# A nanobody against ribosomal protein bS6

The target is bS6, a protein of the small ribosomal subunit, from a Clostridiales bacterium.

Target sequence: MSTGYIIISAENAVLGFRNERKPNLSKRRYNMNKYELMYIISCDTAEEKREELIKKFSSYVEAKGGVVEGIDKIGMKKLAYPINFKNEGFYVLMNIQLNPAEVDAMAKLMNITEGIVRQLFVRKEA

Starting nanobody: DVQLQESGGGLVQAGGSLRLSCAASGSILSPIYLGWWRQAPGKEREFVARIILNENIALADSVKGRFTISIDSAENTLALQMNRLKPEDTAVYYCFAWSSGAYWGQGTQVTVSS

Here is the predicted structure of the unmutated complex.
Amino acid sequence: MSTGYIIISAENAVLGFRNERKPNLSKRRYNMNKYELMYIISCDTAEEKREELIKKFSSYVEAKGGVVEGIDKIGMKKLAYPINFKNEGFYVLMNIQLNPAEVDAMAKLMNITEGIVRQLFVRKEA
Amino acid sequence: DVQLQESGGGLVQAGGSLRLSCAASGSILSPIYLGWWRQAPGKEREFVARIILNENIALADSVKGRFTISIDSAENTLALQMNRLKPEDTAVYYCFAWSSGAYWGQGTQVTVSS
């Protein structure tokens, strides 16, 4: 029943090297970054619920003042796993603009959302 | 427990080429998302190129037409072919893999002289 592995998308320090520069830079509250957001919806999730989840997250981005530039429903993929780890599911790739301050909150929402196996935020450019 | 190691960096004149490779020291099963980032001194680490599920490729605008990302399935390595190098390409280049977990390499220096 577990949704599986939790990926650390805000800790995606792997995505984003945190810049500790002064807070008055161009990255103030209106600075939007472009992200690639990939997530895996469990293979147990019905198609109708998958569409609800995709809509939920796209609407979340817009509600936070971001932009959904595109959604690529890659589809069902079955991949080999180490023990107790699953990468099987329905893969979705979203290209978004989002305030970097909102990334951690969105990742946490996705981590607790039923049906979401894993997610990854990748900052595409500054 | 996986470690990534880049190789192929070095000093090259502007207009030249380098090929970077990234190898894993452990088992990476079914890599989902593989890519290259770079970091110049005093700058944030920035996206260069990635490949999803061994087929979906994206490159940063600044390197399109000059860089190519590929996977050598026989060697199980990720490669970055860098052509027509410019001084602004000078950076430490890091490979990244997302599979069972998220893994970064230690980086390899690329220096492009004018």

All structures and binding outcomes here are predictions, with no measured affinities behind them. Residues are numbered sequentially along each chain, without an antibody numbering scheme, and belong to the nanobody unless labelled as the target's.

The starting design lies across the target's strands. Y33 in CDR1 hydrogen-bonds to target E36, and R50 in CDR2 forms a salt bridge with the same glutamate. Y33, I52, F96 and W98 cover a hydrophobic patch around target M38, L93, L120 and V122. In CDR3, the backbone of S99 bonds to target R118, while framework residues W37, E44 and F47 meet target V122, R123 and K124, respectively.

## CDR1 and the target's strands

Q: What happens with Y33L, I52R and G101Q, a substitution in each CDR?

A: The candidate comes out far behind in the prediction, with no reliable pose. Leucine cannot make Y33's hydrogen bond to target E36, and arginine brings charge where I52 touches hydrophobic M38 and L93 of the target. Either could matter, and G101Q cannot be ruled out.

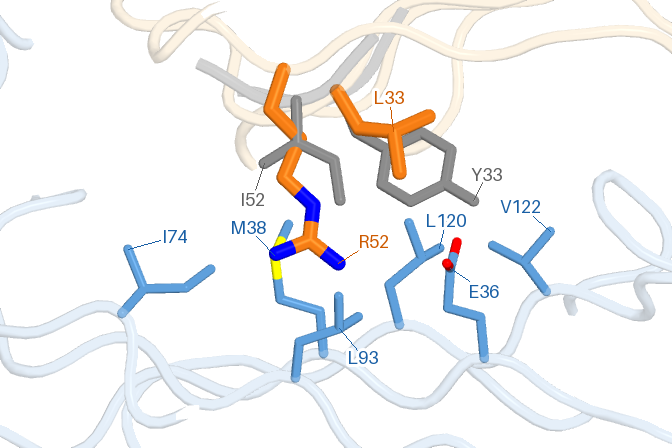
I52R and Y33L laid onto the earlier pose near target E36, M38 and L93, with old side chains gray, new ones orange and target residues blue. Only one of the repeated predictions is pictured each time, with dashes for its possible hydrogen bonds; the discussion ignores those that don't recur across predictions.

Q: What about L29W and Y33P, both in CDR1?

A: Predicted binding is greatly reduced, and again the placement is uncertain. L29 has no steady contact to lose, so suspicion falls on Y33P, which removes both the hydroxyl and the ring resting on target M38, L120 and V122.

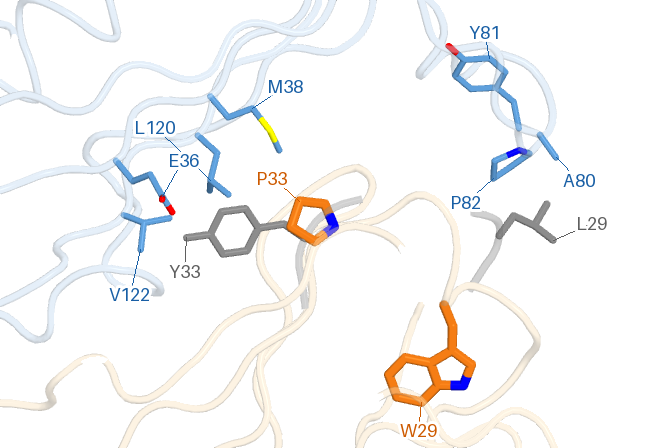
Y33P and L29W laid onto the earlier pose, with target E36, M38, A80 and L120.

## CDR3 and the neighboring target loop

Q: How do two threonines fare, A58T in CDR2 and S99T in CDR3?

A: The modelled interaction gets weaker. Position 58 still grazes target K124, and position 99 keeps its backbone bond to target R118, so the contacts leave the loss unexplained.

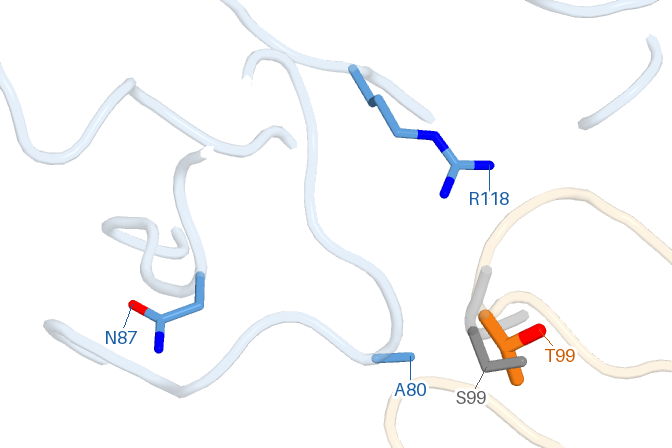
S99T with target A80, N87 and R118.

Q: What do S99N and S100A do at the tip of CDR3?

A: This candidate is predicted to bind more tightly and becomes the running best. The pose shifts. Position 99 gives up target R118 to hydrogen-bond with target Y91 and the backbone of target K78, also resting against target L79 and A80. Asparagine's amide reaches farther than serine's hydroxyl, which may explain this. A100 trades serine's contact with target F85 for light touches near target I83, while W98 gains target Y91. The two substitutions share the credit.

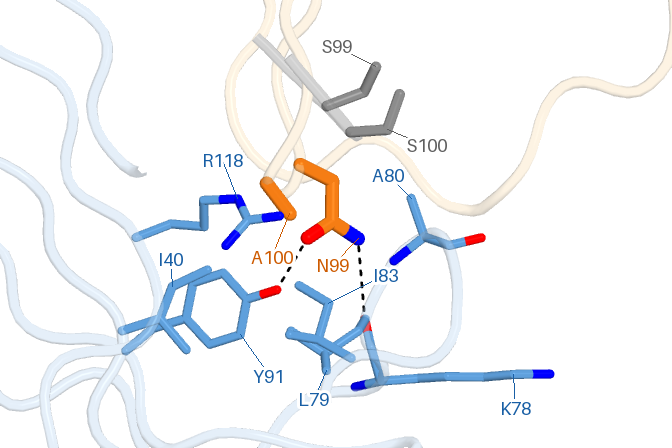
S99N and S100A with target K78, L79, A80, Y91 and R118.

Q: With those carried forward, what follows from L29V in CDR1 and W98F in CDR3?

A: Predicted binding is reduced. Phenylalanine keeps target M38, I40 and L120 but loses the tryptophan's contacts with target Y91 and Q119, suggesting that the larger ring spans this surface better. Position 29 also moves from target A80 to K78, which may contribute.

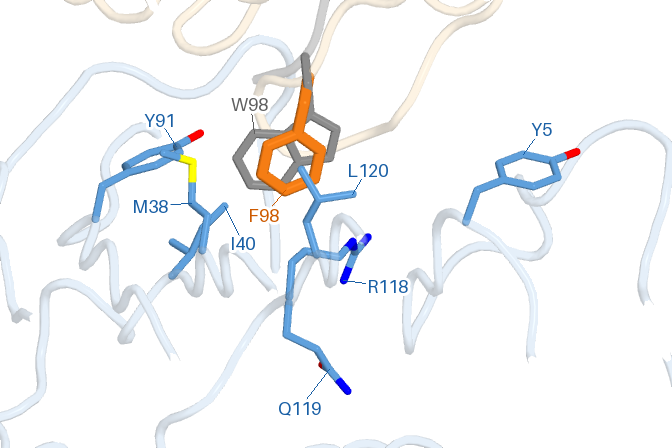
W98F with target M38, I40, Y91, Q119 and L120.

## CDR2 and CDR3 across the binding face

Q: What is the effect of P31F in CDR1 with I52V and N56A in CDR2?

A: Predicted binding is essentially unchanged, and the running best stays. Position 31 has no steady contact either way. The shorter V52 keeps target M38 but releases L93, and A56 loses a faint touch on target D72. These contacts seem dispensable, unless opposing effects cancel.

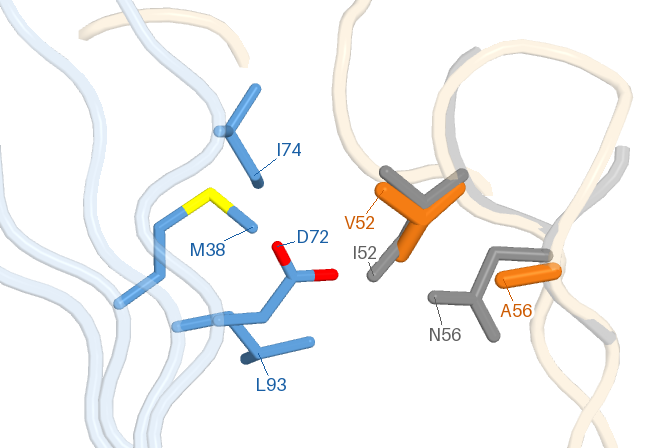
I52V and N56A with target M38, D72, I74 and L93.

Q: How does R50H in CDR2 fare alongside N99R and G101W in CDR3?

A: It falls far behind in the prediction and finds no dependable pose. Histidine is shorter than arginine and mostly neutral, a poor salt-bridge partner for target E36. N99's hydrogen-bonding amide goes too, and position 101 gains considerable bulk, so there are several possible causes.

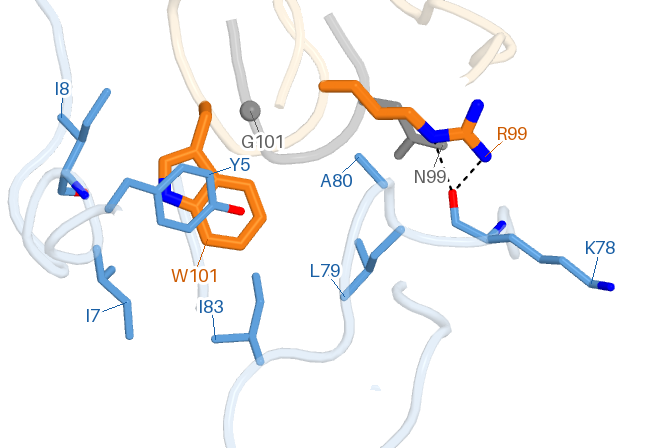
N99R and G101W with target Y5, K78, L79 and A80.

Q: And R50K with N99I?

A: The modelled interaction gets much weaker. Lysine keeps the salt bridge to target E36, but isoleucine has no polar group in its side chain. It touches target A80 and bonds to target Y91 through its backbone, losing the bond to target K78. The pose shifts, and F47 and I52 lose target K124 and M38, respectively.

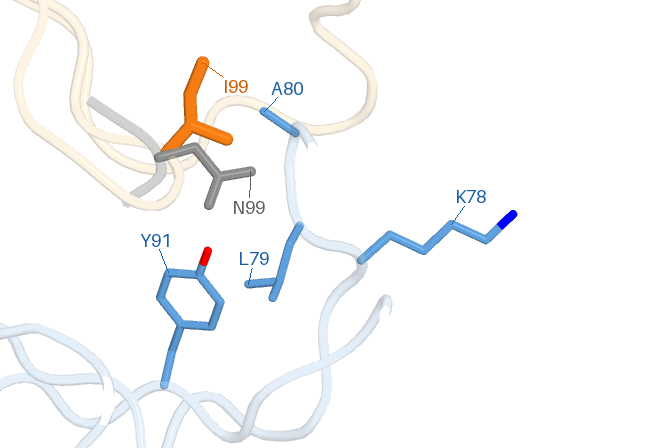
N99I with target K78, L79, A80 and Y91.

Q: Suppose R50K comes with L53V in CDR2 and G101Y in CDR3?

A: The candidate is predicted to bind more weakly. K50 again pairs with target E36, and Y101 lies against target Y81 and hydrogen-bonds to target R118. However, the shorter V53 only brushes target K77, and in the shifted pose E44 loses its salt bridge to target R123. New contacts can evidently come with losses elsewhere.

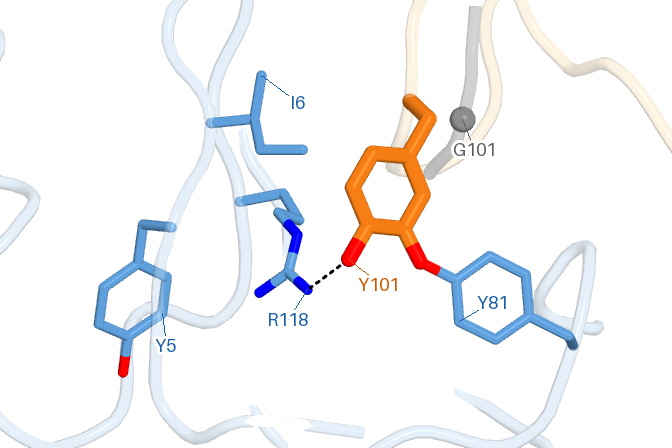
G101Y with target Y5, I6, Y81 and R118.

Q: What comes of I52V and I57R in CDR2 with G101A in CDR3?

A: Predicted binding is improved, making this the running best. Alanine's methyl rests on target Y81, which glycine hardly reaches, and L53 gains target I74. V52 keeps target M38, while position 57 has no steady contact before or after. The methyl is a plausible contributor, though it is not tested alone.

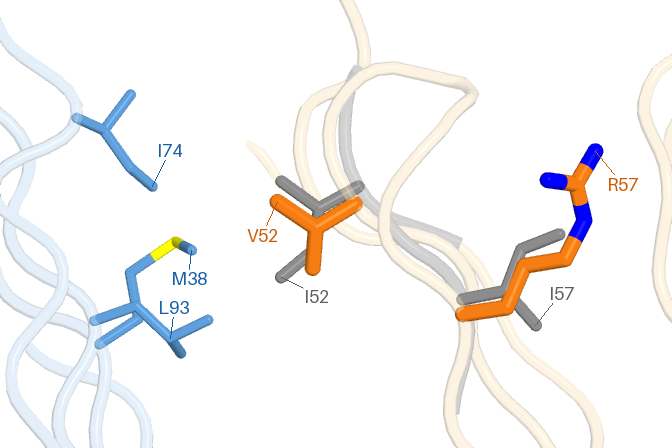
I52V and I57R with target M38, I74 and L93.

## The hydrophobic patch and its surroundings

Q: On this new background, what do N56K in CDR2 and F96Y and W98I in CDR3 bring?

A: The modelled interaction weakens sharply. K56 gains a salt bridge to target D72, but Y96 loses the phenylalanine's contacts with target I8 and L120. I98 keeps only target L120, releasing M38, I40 and Y91, and the pose shifts. Added charge pairing apparently cannot replace that aromatic coverage.

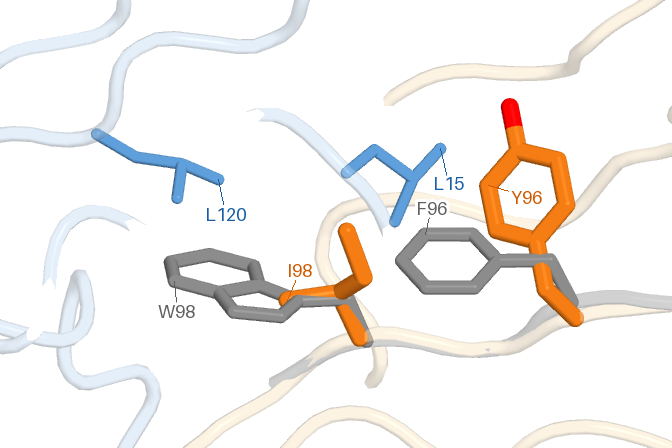
W98I and F96Y with target L15 and L120, the old binder laid onto the new pose.

Q: What about tryptophans at the CDR3 tip, N99W and A100W?

A: They come out behind in the prediction. W99 loses asparagine's bonds to target K78 and Y91, making a backbone bond to target R118 instead, and W100 only skims that arginine. The pose moves and I32 changes partners, perhaps because the rings do not fit the earlier arrangement.

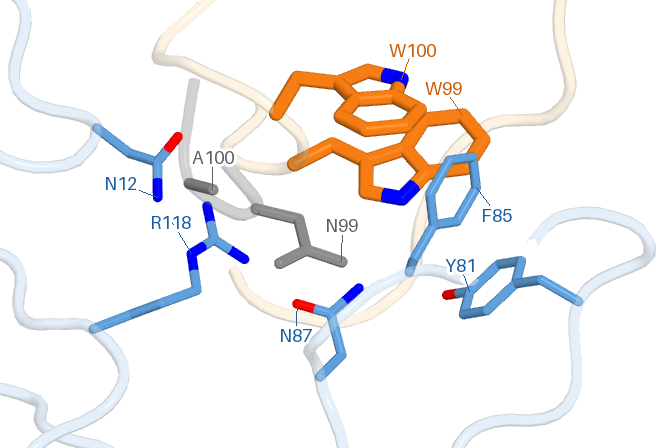
N99W and A100W with target Y81, F85, N87 and R118, the old binder laid onto the new pose.

Q: How do L29M in CDR1 and R50Y in CDR2 compare with the running best?

A: Predicted binding drops steeply, with no trustworthy pose. L29 only grazes target A80, so the likelier cause is R50Y: a neutral tyrosine cannot form the salt bridge with target E36.

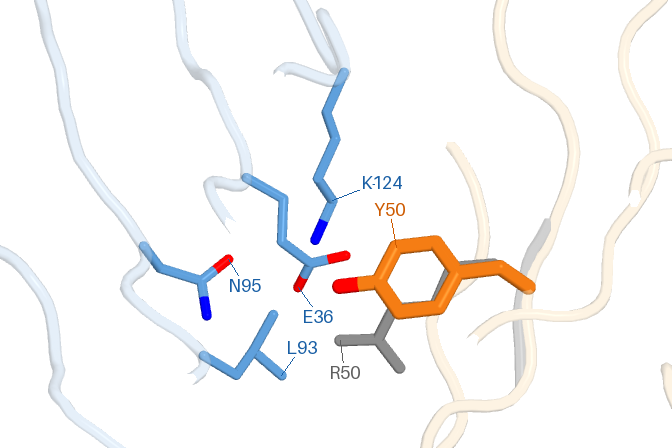
R50Y laid onto the earlier pose, with target E36, L93, N95 and K124.

Q: What happens with L29Q and I32V in CDR1 and A100P in CDR3?

A: The modelled interaction gets weaker. Position 29 remains marginal, and V32 keeps target Y91 but loses M38 and K77. Proline sits more closely on target I40, Y81, I83 and R118, yet its neighbor N99 loses the bond to target K78 and packing on target L79 and Y91. Proline's restricted backbone may displace it.

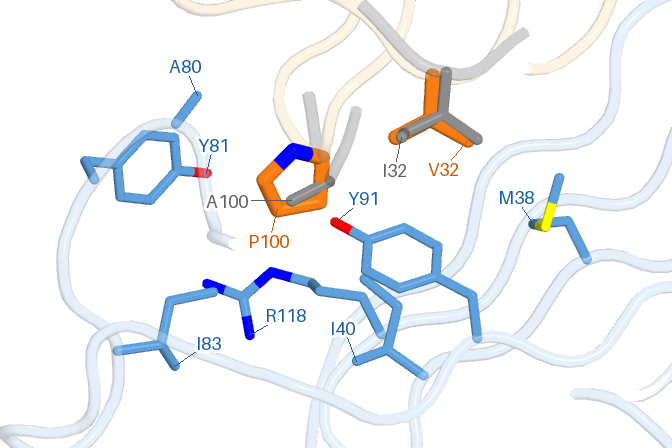
A100P and I32V with target M38, I40, Y81, I83, Y91 and R118.

Q: And tyrosines at two of those positions, I32Y and A100Y?

A: This candidate is predicted to bind far more weakly. Y32 exchanges target M38, K77 and Y91 for A80, and Y100 lies on target I83 and R118. W98 loses target Y91, and N99 again loses its bond to target K78. The added bulk probably disturbs these neighbors.

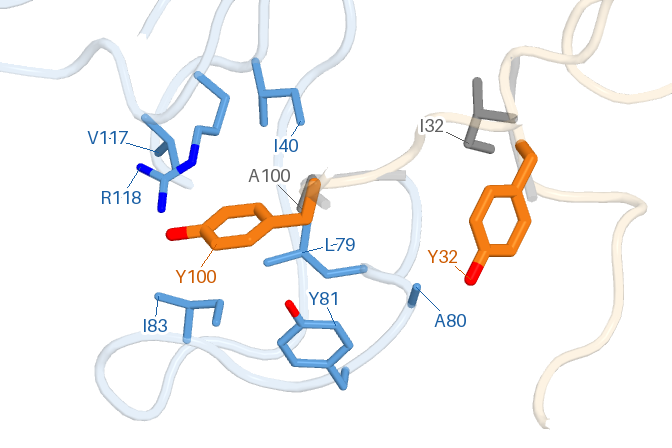
A100Y and I32Y with target I40, A80, I83 and R118.

## The polar contacts and the rim

Q: What results from P31F in CDR1, A58S in CDR2 and A102G in CDR3?

A: The candidate comes out ahead in the prediction and takes over as the running best. Serine's hydroxyl turns a faint contact with target K124 into a hydrogen bond, and A100 settles against target R118. Neither F31 nor G102 makes steady contact. The new bond is the most visible explanation, although indirect effects of the other substitutions remain possible.

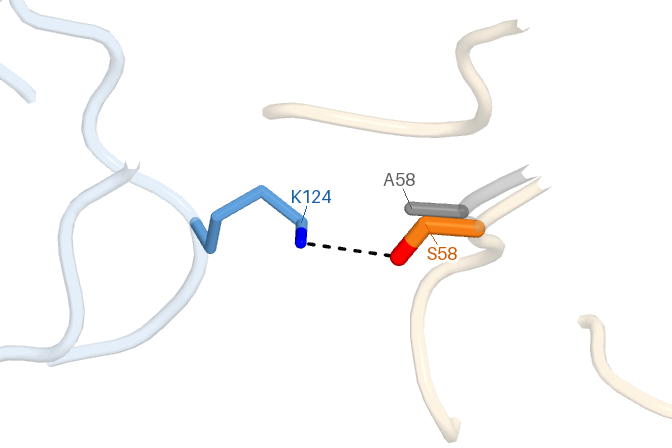
A58S with target K124.

Q: From there, what do S58T and A101G do?

A: Predicted binding is reduced. T58 has a hydroxyl too but loses the hydrogen bond to target K124, possibly because its branch changes the orientation. G101 gives up the methyl resting on target Y81. Either loss could account for the result.

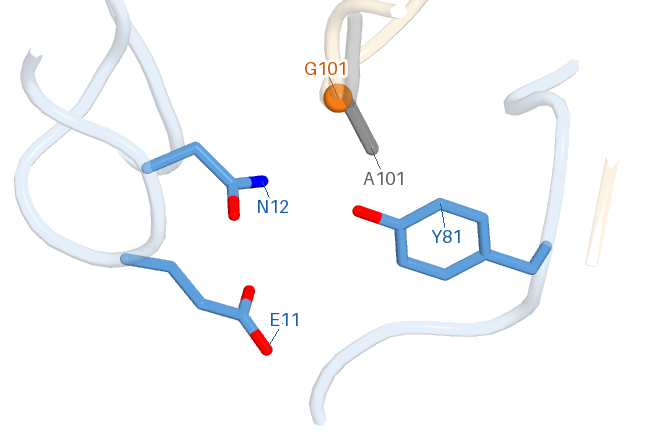
A101G with target E11, N12 and Y81.

Q: How does the combination of Y33N, R50K and N99Y fare?

A: It lands far behind in the prediction, without a settled pose. Both partners of target E36 are altered, Y33's ring is removed from target L120 and V122, and N99's amide is replaced. Their separate effects cannot be distinguished.

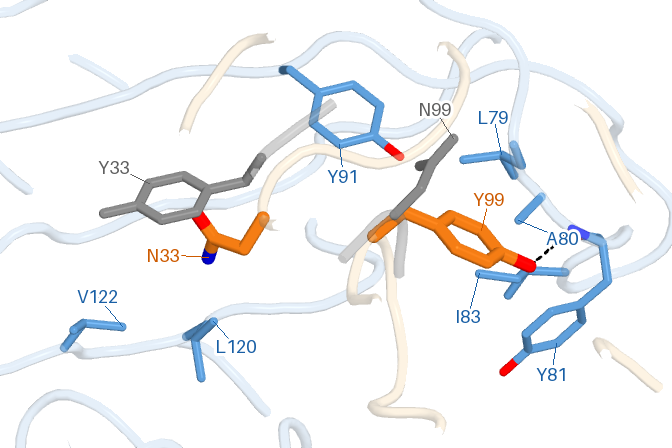
N99Y and Y33N with target L79, A80, Y91, L120 and V122.

Q: What about I32F, R50N and A101H, one in each CDR?

A: The modelled interaction is much weaker. F32 keeps target K77 and Y91, but neutral N50 offers target E36 a hydrogen bond in place of the salt bridge, and H101 loses target Y81. The pose shifts, pulling W98 off target Y91 and N99 off target K78 and L79.

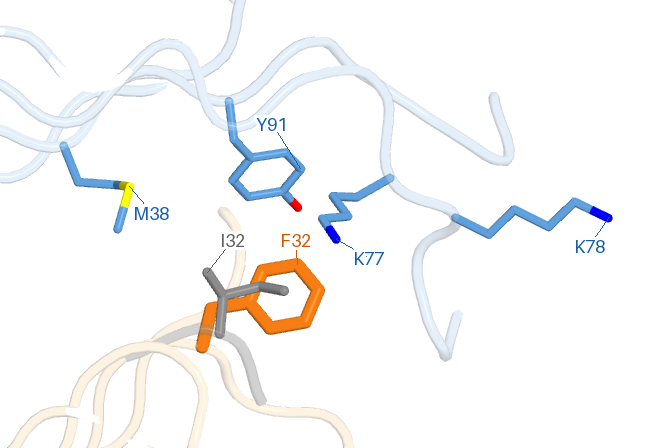
I32F with target M38, K77, K78 and Y91.

## What the target wants

The overall best is the candidate that adds P31F, A58S and A102G to the earlier S99N, S100A, I52V, I57R and G101A. It is predicted to bind far more tightly than the start, with a confidently modelled interface.

Final sequence: DVQLQESGGGLVQAGGSLRLSCAASGSILSFIYLGWWRQAPGKEREFVARIVLNENRSLADSVKGRFTISIDSAENTLALQMNRLKPEDTAVYYCFAWNAAGYWGQGTQVTVSS

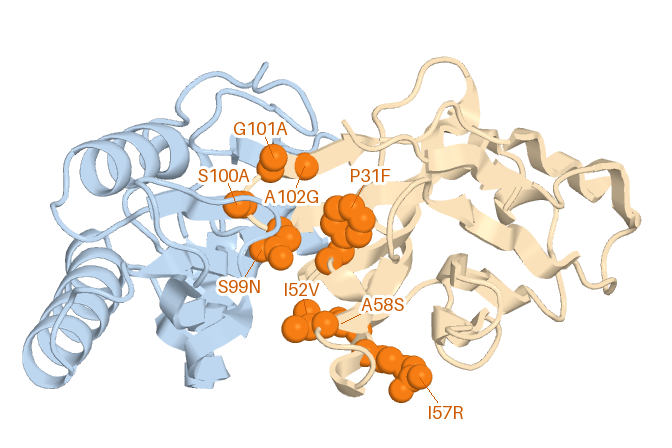
The final complex, with the target pale blue, the binder pale orange and side chains that differ from the start as orange spheres.

The predictions favor tyrosine at 33 and arginine at 50, both engaging target E36. Every candidate replacing either falls behind, even when lysine preserves the salt bridge, though each carries other substitutions too. On the hydrophobic patch they favor W98, spanning target M38, I40, Y91 and L120, supported by F96, with I32 and L53 against target K77.

At the target's loop, the preference is for asparagine at 99, bonding to target Y91 and the K78 backbone, followed by alanines at 100 and 101 against target R118 and Y81. At the rim, serine at 58 suits target K124. Positions 31 and 57 make no steady contact, so their new side chains teach little.

The predictions argue against shrinking W98, branching position 58 with threonine, or putting bulky side chains at 99 to 101. Above all, they discourage gaining a peripheral contact at the expense of those around target E36, Y91 and L120.